# Side-chain swaps in a nanobody against a halobacterial response regulator

The target is a response regulator receiver protein from Halobacteria, possibly a single domain of it. The site is a largely acidic surface of helices, loops and a little strand, with several hydrophobic patches.

Target sequence: MTAEIVIAEDDETTREVVEFNLTDNGWDVVAFTDGDACWEHLGSRTSDPPDLVVLDVMMPELDGISVLERIRDHDALVDLPVVMLTSRNREEDIVQALDAGADDFVAKPFSEAELVGRIEVVLDAV

Starting nanobody: QVQLVESGGGLVQAGGSLRLSCAASGFTRPKAPYGWYRQAPGKQRELVAAILSVGLTFYADFVKGRFTISRGNAKNTVYLQMNSLSVEDTAVYYCATGRGRILDPGSVAYWGQGTQVTVSS

Computed backbone of the complex, before any changes:
Amino acid sequence: MTAEIVIAEDDETTREVVEFNLTDNGWDVVAFTDGDACWEHLGSRTSDPPDLVVLDVMMPELDGISVLERIRDHDALVDLPVVMLTSRNREEDIVQALDAGADDFVAKPFSEAELVGRIEVVLDAV
Amino acid sequence: QVQLVESGGGLVQAGGSLRLSCAASGFTRPKAPYGWYRQAPGKQRELVAAILSVGLTFYADFVKGRFTISRGNAKNTVYLQMNSLSVEDTAVYYCATGRGRILDPGSVAYWGQGTQVTVSS
């Protein structure tokens, strides 16, 4: 079975790069431009959740850590693997994300190998 | 159902060492966060040490380099190595884990039943 990954990233260039890298690795990808849209989507499919979610920390409306907190507070989604995309210069966000329950993080800028490799490790550890 | 079982507590003389263990069952998440908390009689439960998903560790100020939290080779096992113990370390020690947010005791989802550590002068 092909893993399905949901991504939320407001920056068009970054979103397209992530989507391309993950699709090129053979995963099915569903992409969202903000946290509210991502959360609404996850809430609509709690009986058939994705295999992993990638969240950018900085997003308009509902930011990535807030989406993560909602995932961890939802009984049907609590075990969903989450990888955070973070800015290299926002170390406090990394600690906050990990304490909120993120499984790993990838600092921007990142290579395809780094992004794919981190996601593979999280998926395989399940 | 997540269950946490602590072991390794006991009576030790001041200056001595103990190694606490916590074994968790019922988890499906890899590298879940764990914390060690302690509670002395009449006091609130306080964080001692935590280890997060990527191996990042935190220690309370009172630890002063004396304790080390680590993950075991077996899945869902954590340790607290306690050295240079003093009477002020006497407490019930609890393992904590959960949905995340193990750095704030009010947000901890799962607690063990605790293991008593008693340090005699």

The structures and outcomes here are all computed predictions, untested by experiment. Numbering is sequential along each chain and follows no antibody scheme. Every swap is made in the binder, on the best design so far, called the baseline.

1. The K31F variant is predicted to associate with the target more readily than the starting baseline. In CDR1, lysine has no consistent partner, whereas phenylalanine rests against target D103, V122 and A125. The ring probably helps by covering an unused hydrophobic patch. K31F carries forward.

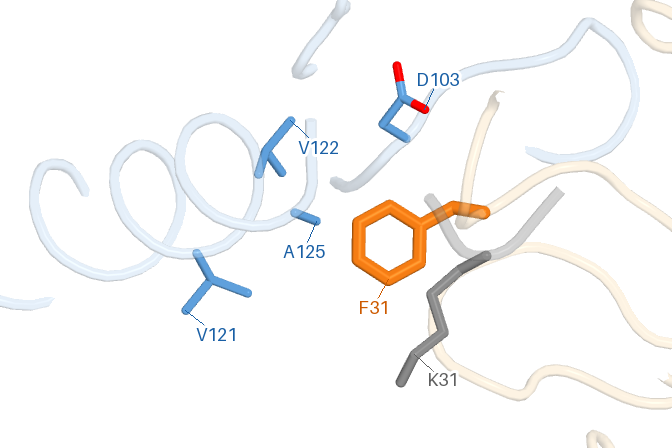
K31F, with the old side chain gray, the new one orange, and target D103, V121, V122 and A125 blue. Throughout, dashed lines are the polar contacts of just the one model drawn; the description keeps to bonds found in a majority of the models.

2. There is reason to expect that S53M makes binding much weaker. This CDR2 serine hydrogen-bonds to the backbone of target A102 and sits against D103. With methionine, no reliable complex emerges, suggesting too little room for a long side chain. The baseline stays.

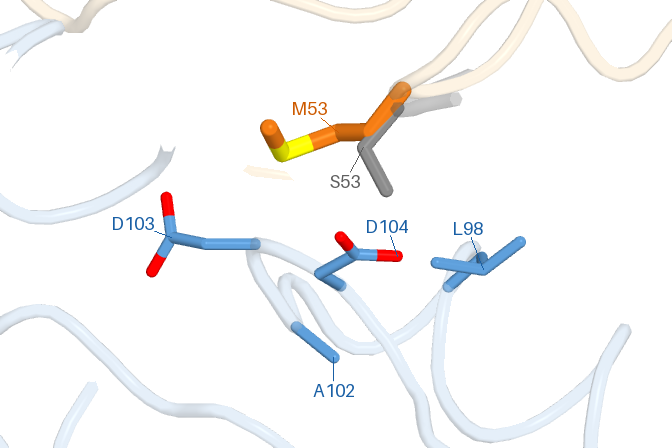
S53M beside target L98, A102, D103 and D104.

3. Applied to this binder, F31N/R101Y is predicted to be highly detrimental. It removes the CDR1 ring and a CDR3 arginine that forms salt bridges with target E69 and D99. The variant cannot be placed with confidence, and either loss could be responsible. Neither swap is kept.

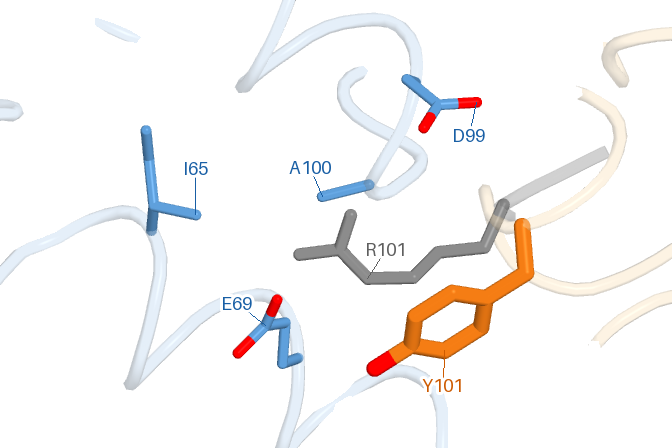
R101Y, overlaid on the earlier pose, near target E69 and D99.

4. With R101Y alone, predicted binding suffers greatly. No dependable pose results, so this swap suffices to explain the previous outcome, leaving F31N's effect unknown. Tyrosine cannot supply arginine's charge to target E69 and D99, and its ring may fit poorly. R101 stays.

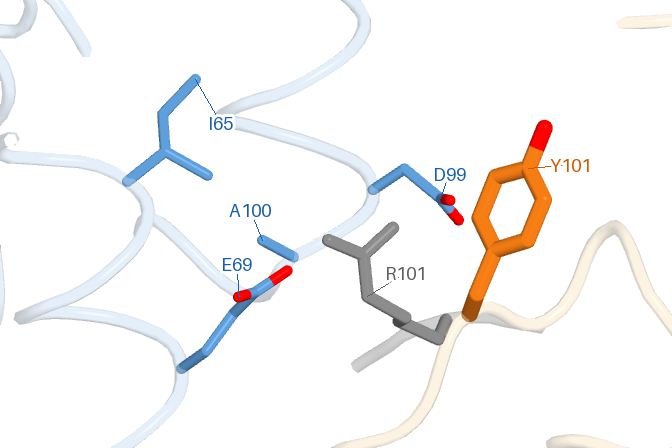
R101Y on the earlier pose, with target I65, E69, D99 and A100.

5. Consider P30V/R101Q, which is expected to worsen binding sharply. In the baseline, CDR1's P30 leans on target A125, but the variant has no trustworthy pose. Losing the charge at binder position 101 is a plausible cause, though losing proline's rigidity could also matter. Both swaps are dropped.

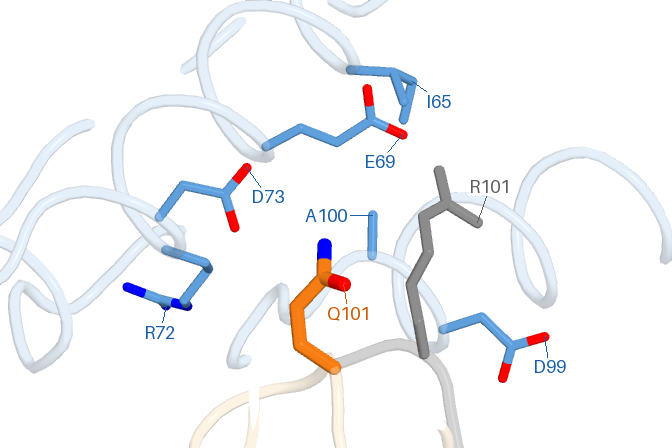
R101Q near target E69, R72, D73 and D99.

6. The F58L/R99H variant is predicted to associate far more readily than the baseline. Leucine in CDR2 retains phenylalanine's contact with target V95. Histidine in CDR3 still lies against target R72 and V78, but gives up arginine's salt bridge to D75. Elsewhere, binder S53 gains a hydrogen bond to the backbone of target D103, and binder V54 loses touch with target F105. A mostly neutral histidine may suit the positive R72 better, although neither swap is tested alone. Both carry forward.

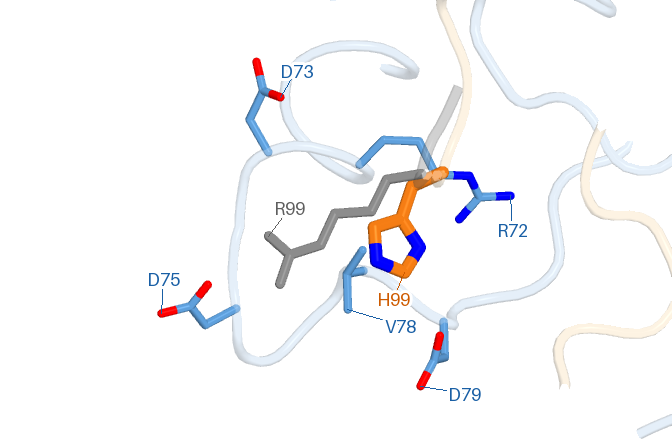
R99H among target R72, D75 and V78.

7. There is reason to expect that L52V/L103Y makes binding much weaker. In CDR2, valine keeps leucine's contact with target L98 but no longer reaches V95. In CDR3, tyrosine stays against target D99 and adds a hydrogen bond to it. CDR1 gains contacts, while binder S53 loses its bond to target A102 and its packing with D103, and binder L56 leaves target L98. The loosening of CDR2 may outweigh the gains. The baseline stands.

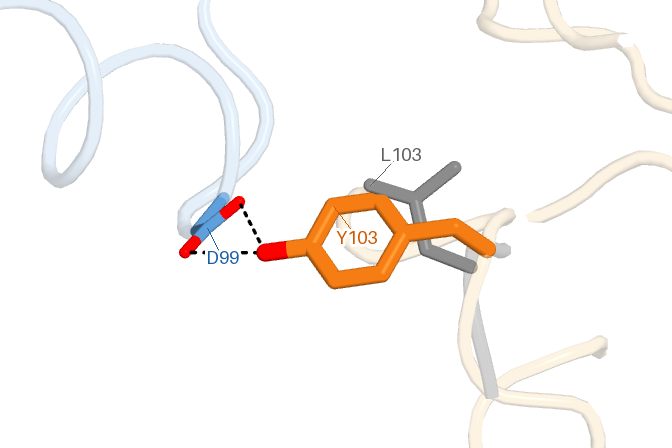
L103Y beside target D99, with the old binder overlaid on the new pose.

8. Applied to the baseline, L58H/G100V is predicted to be strongly detrimental. Binder L58 normally covers target V95, while G100 in CDR3 only grazes target D99, A100 and G101. No convincing complex forms, perhaps because histidine is too polar for that patch or branched valine strains the loop. Neither is retained.

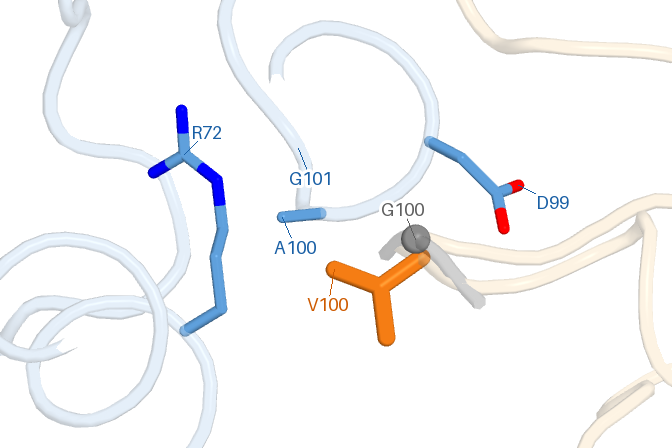
G100V near target R72, D99, A100 and G101.

9. With G100N/L103N, modelled binding suffers badly. CDR3 loses both a flexible glycine and the leucine lying against target D99, and the pose becomes uncertain. The contacts cannot say which loss matters more. The baseline is unchanged.

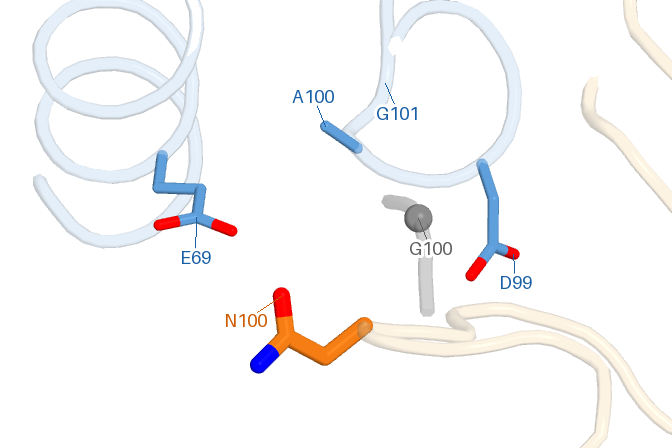
G100N, overlaid on the earlier pose, near target E69, D99, A100 and G101.

10. Consider R101Y on the present baseline, where it is expected to worsen binding greatly. The arginine now pairs with target D73, while its backbone hydrogen-bonds to target D99. Tyrosine again yields no reliable pose, which suggests that a neutral ring is a poor substitute beside these acids. R101 remains.

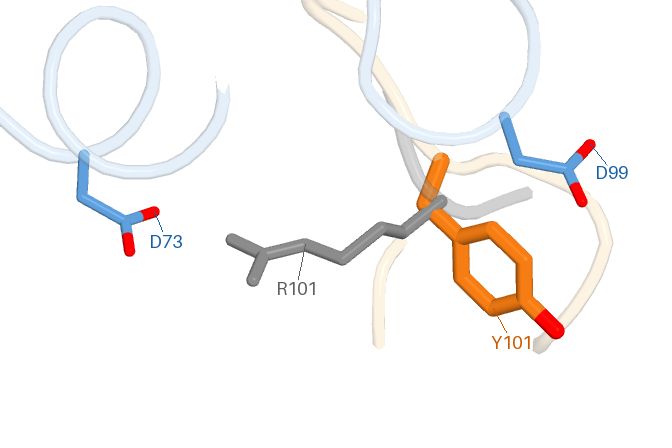
R101Y beside target D73 and D99.

11. The S53W/V54M variant is predicted to associate far less readily than the baseline. Serine bonds to the backbone of target A102 and D103, and valine touches target D104. Enlarging both leaves no credible complex, consistent with the crowding inferred for S53M, though V54M may contribute. Both are discarded.

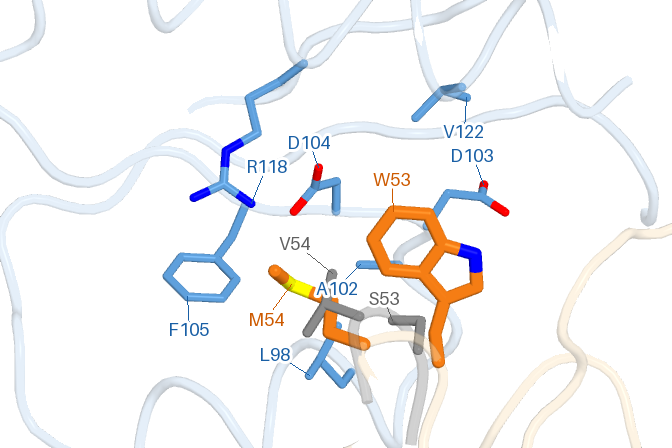
S53W/V54M near target L98, A102, D103, D104 and F105.

12. There is reason to expect that L56P/L58M makes binding much weaker. Both CDR2 leucines cover target V95, and L56 also reaches target L98. The variant's placement is unresolved. Proline may distort the loop, but its effect cannot be separated from methionine's. The leucines stay.

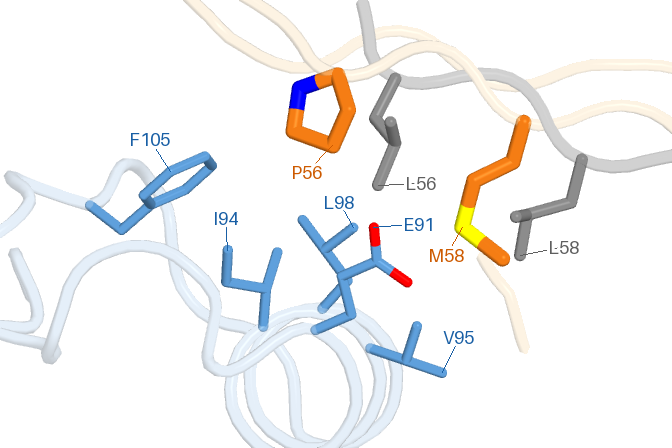
L56P/L58M near target I94, V95 and L98.

13. Applied to this binder, S53G/G100R is predicted to be highly beneficial. Where glycine made only glancing contact, R100 lies along target E69, R72 and A100 and forms salt bridges with E69 and D73. G53 gives up serine's hydrogen bonds, but binder V54 gains a backbone-to-backbone bond with target D103, and binder L52 now touches target D99. Charge pairing and a closer CDR2 approach may both contribute. The pair carries forward.

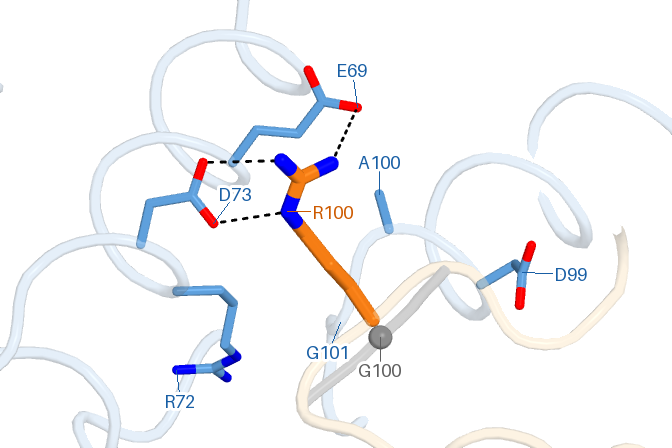
G100R among target E69, R72, D73 and A100.

14. With P30A/R101G, predicted binding is essentially unaffected. Alanine keeps proline's contact with target A125, and glycine keeps the backbone bond to target D99, although binder L52 loses its D99 contact. R101 has no salt bridge in this baseline, so its side chain may be dispensable now that R100 engages the acids. With no clear gain, the baseline stays.

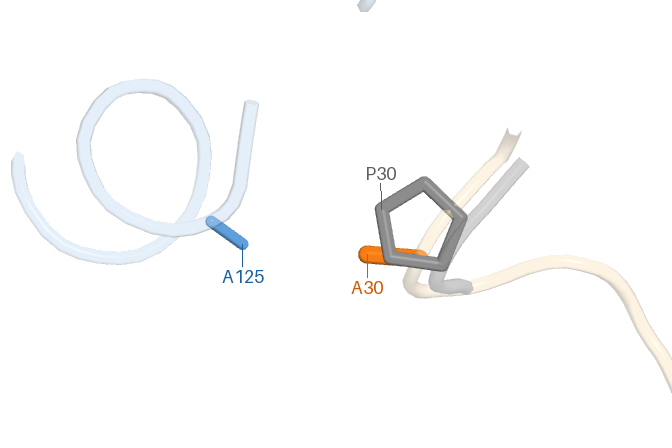
P30A beside target A125.

15. Consider G53A/R101A, which is expected to worsen binding sharply. A53 presses on target D103, which glycine only brushed, while A101 preserves the backbone bond to target D99. Binder L52 loses its D99 contact, as in the previous trial. These small changes do not readily explain so large a drop. Crowding at position 53 is plausible, but the swaps are not separated. Neither is kept.

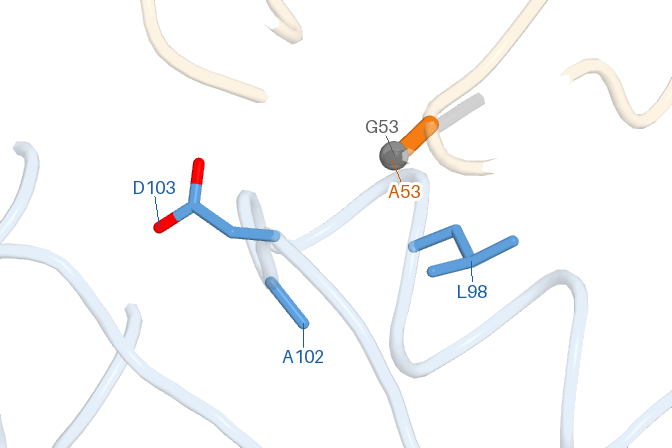
G53A near target L98, A102 and D103.

16. The R29W/G53E variant is predicted to associate far less readily than the baseline. Despite lying close to the target's positive R72, CDR1's R29 contacts target D79, hydrogen-bonds to the G101 backbone and forms a salt bridge with D103. The variant has no dependable pose, possibly because it removes that bridge while placing an acid near D103. The baseline holds.

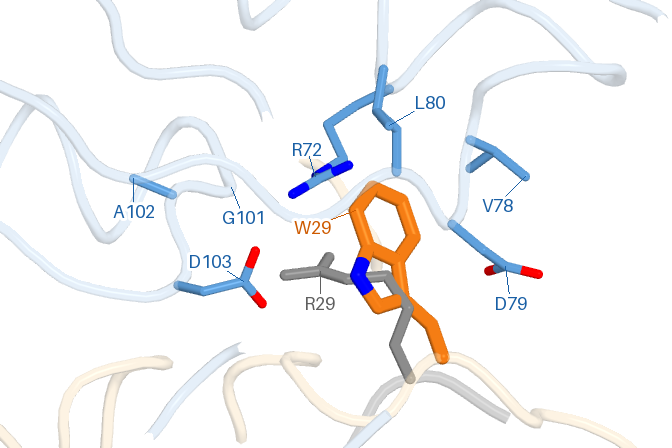
R29W, overlaid on the earlier pose, near target R72, D79, G101 and D103.

17. There is reason to expect that R29F/G53D makes binding much weaker. A smaller ring and a shorter acid also give no reliable complex. The lost salt bridge to target D103, crowding and charge repulsion all remain possible causes. Both swaps are dropped.

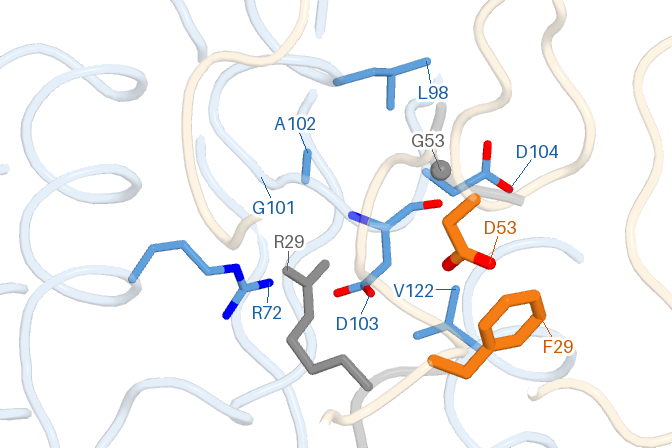
R29F/G53D, overlaid on the earlier pose, near target R72, L98, G101 and D103.

The best design overall comes from trial 13. It carries K31F/S53G/F58L/R99H/G100R and is predicted to bind far better than the start.

Final sequence: QVQLVESGGGLVQAGGSLRLSCAASGFTRPFAPYGWYRQAPGKQRELVAAILGVGLTLYADFVKGRFTISRGNAKNTVYLQMNSLSVEDTAVYYCATGHRRILDPGSVAYWGQGTQVTVSS

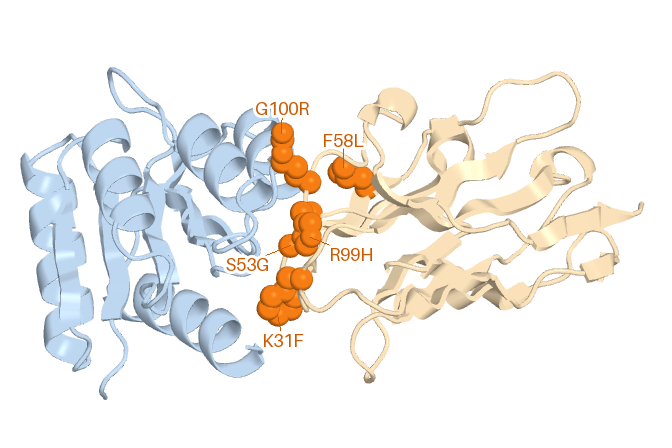
The whole final complex, with the target pale blue, the binder pale orange and side chains that differ from the start as orange spheres.

Against this target, the predictions favor hydrophobic cover on two patches: phenylalanine at binder position 31 for target V122 and A125, and leucines at 52, 56 and 58 for target V95 and L98. They also favor well-placed positive charge, with binder R29 facing target D103 and binder R100 facing target E69 and D73, while a mostly neutral histidine at 99 sits beside target R72. Backbone bonds complete the interface, from binder V54 to target D103 and from binder R101 and I102 to target D99, with glycine at 53 apparently allowing a close fit. Of the retained swaps, only K31F is assessed alone, so the others are best kept as pairs.

The predictions argue against bulk at binder position 53 and against tyrosine at 101, at least when R100 is absent. More tentatively, since the evidence comes from paired swaps, they disfavor acids at 53, aromatic rings at 29, and shorter or more polar replacements for the CDR2 leucines.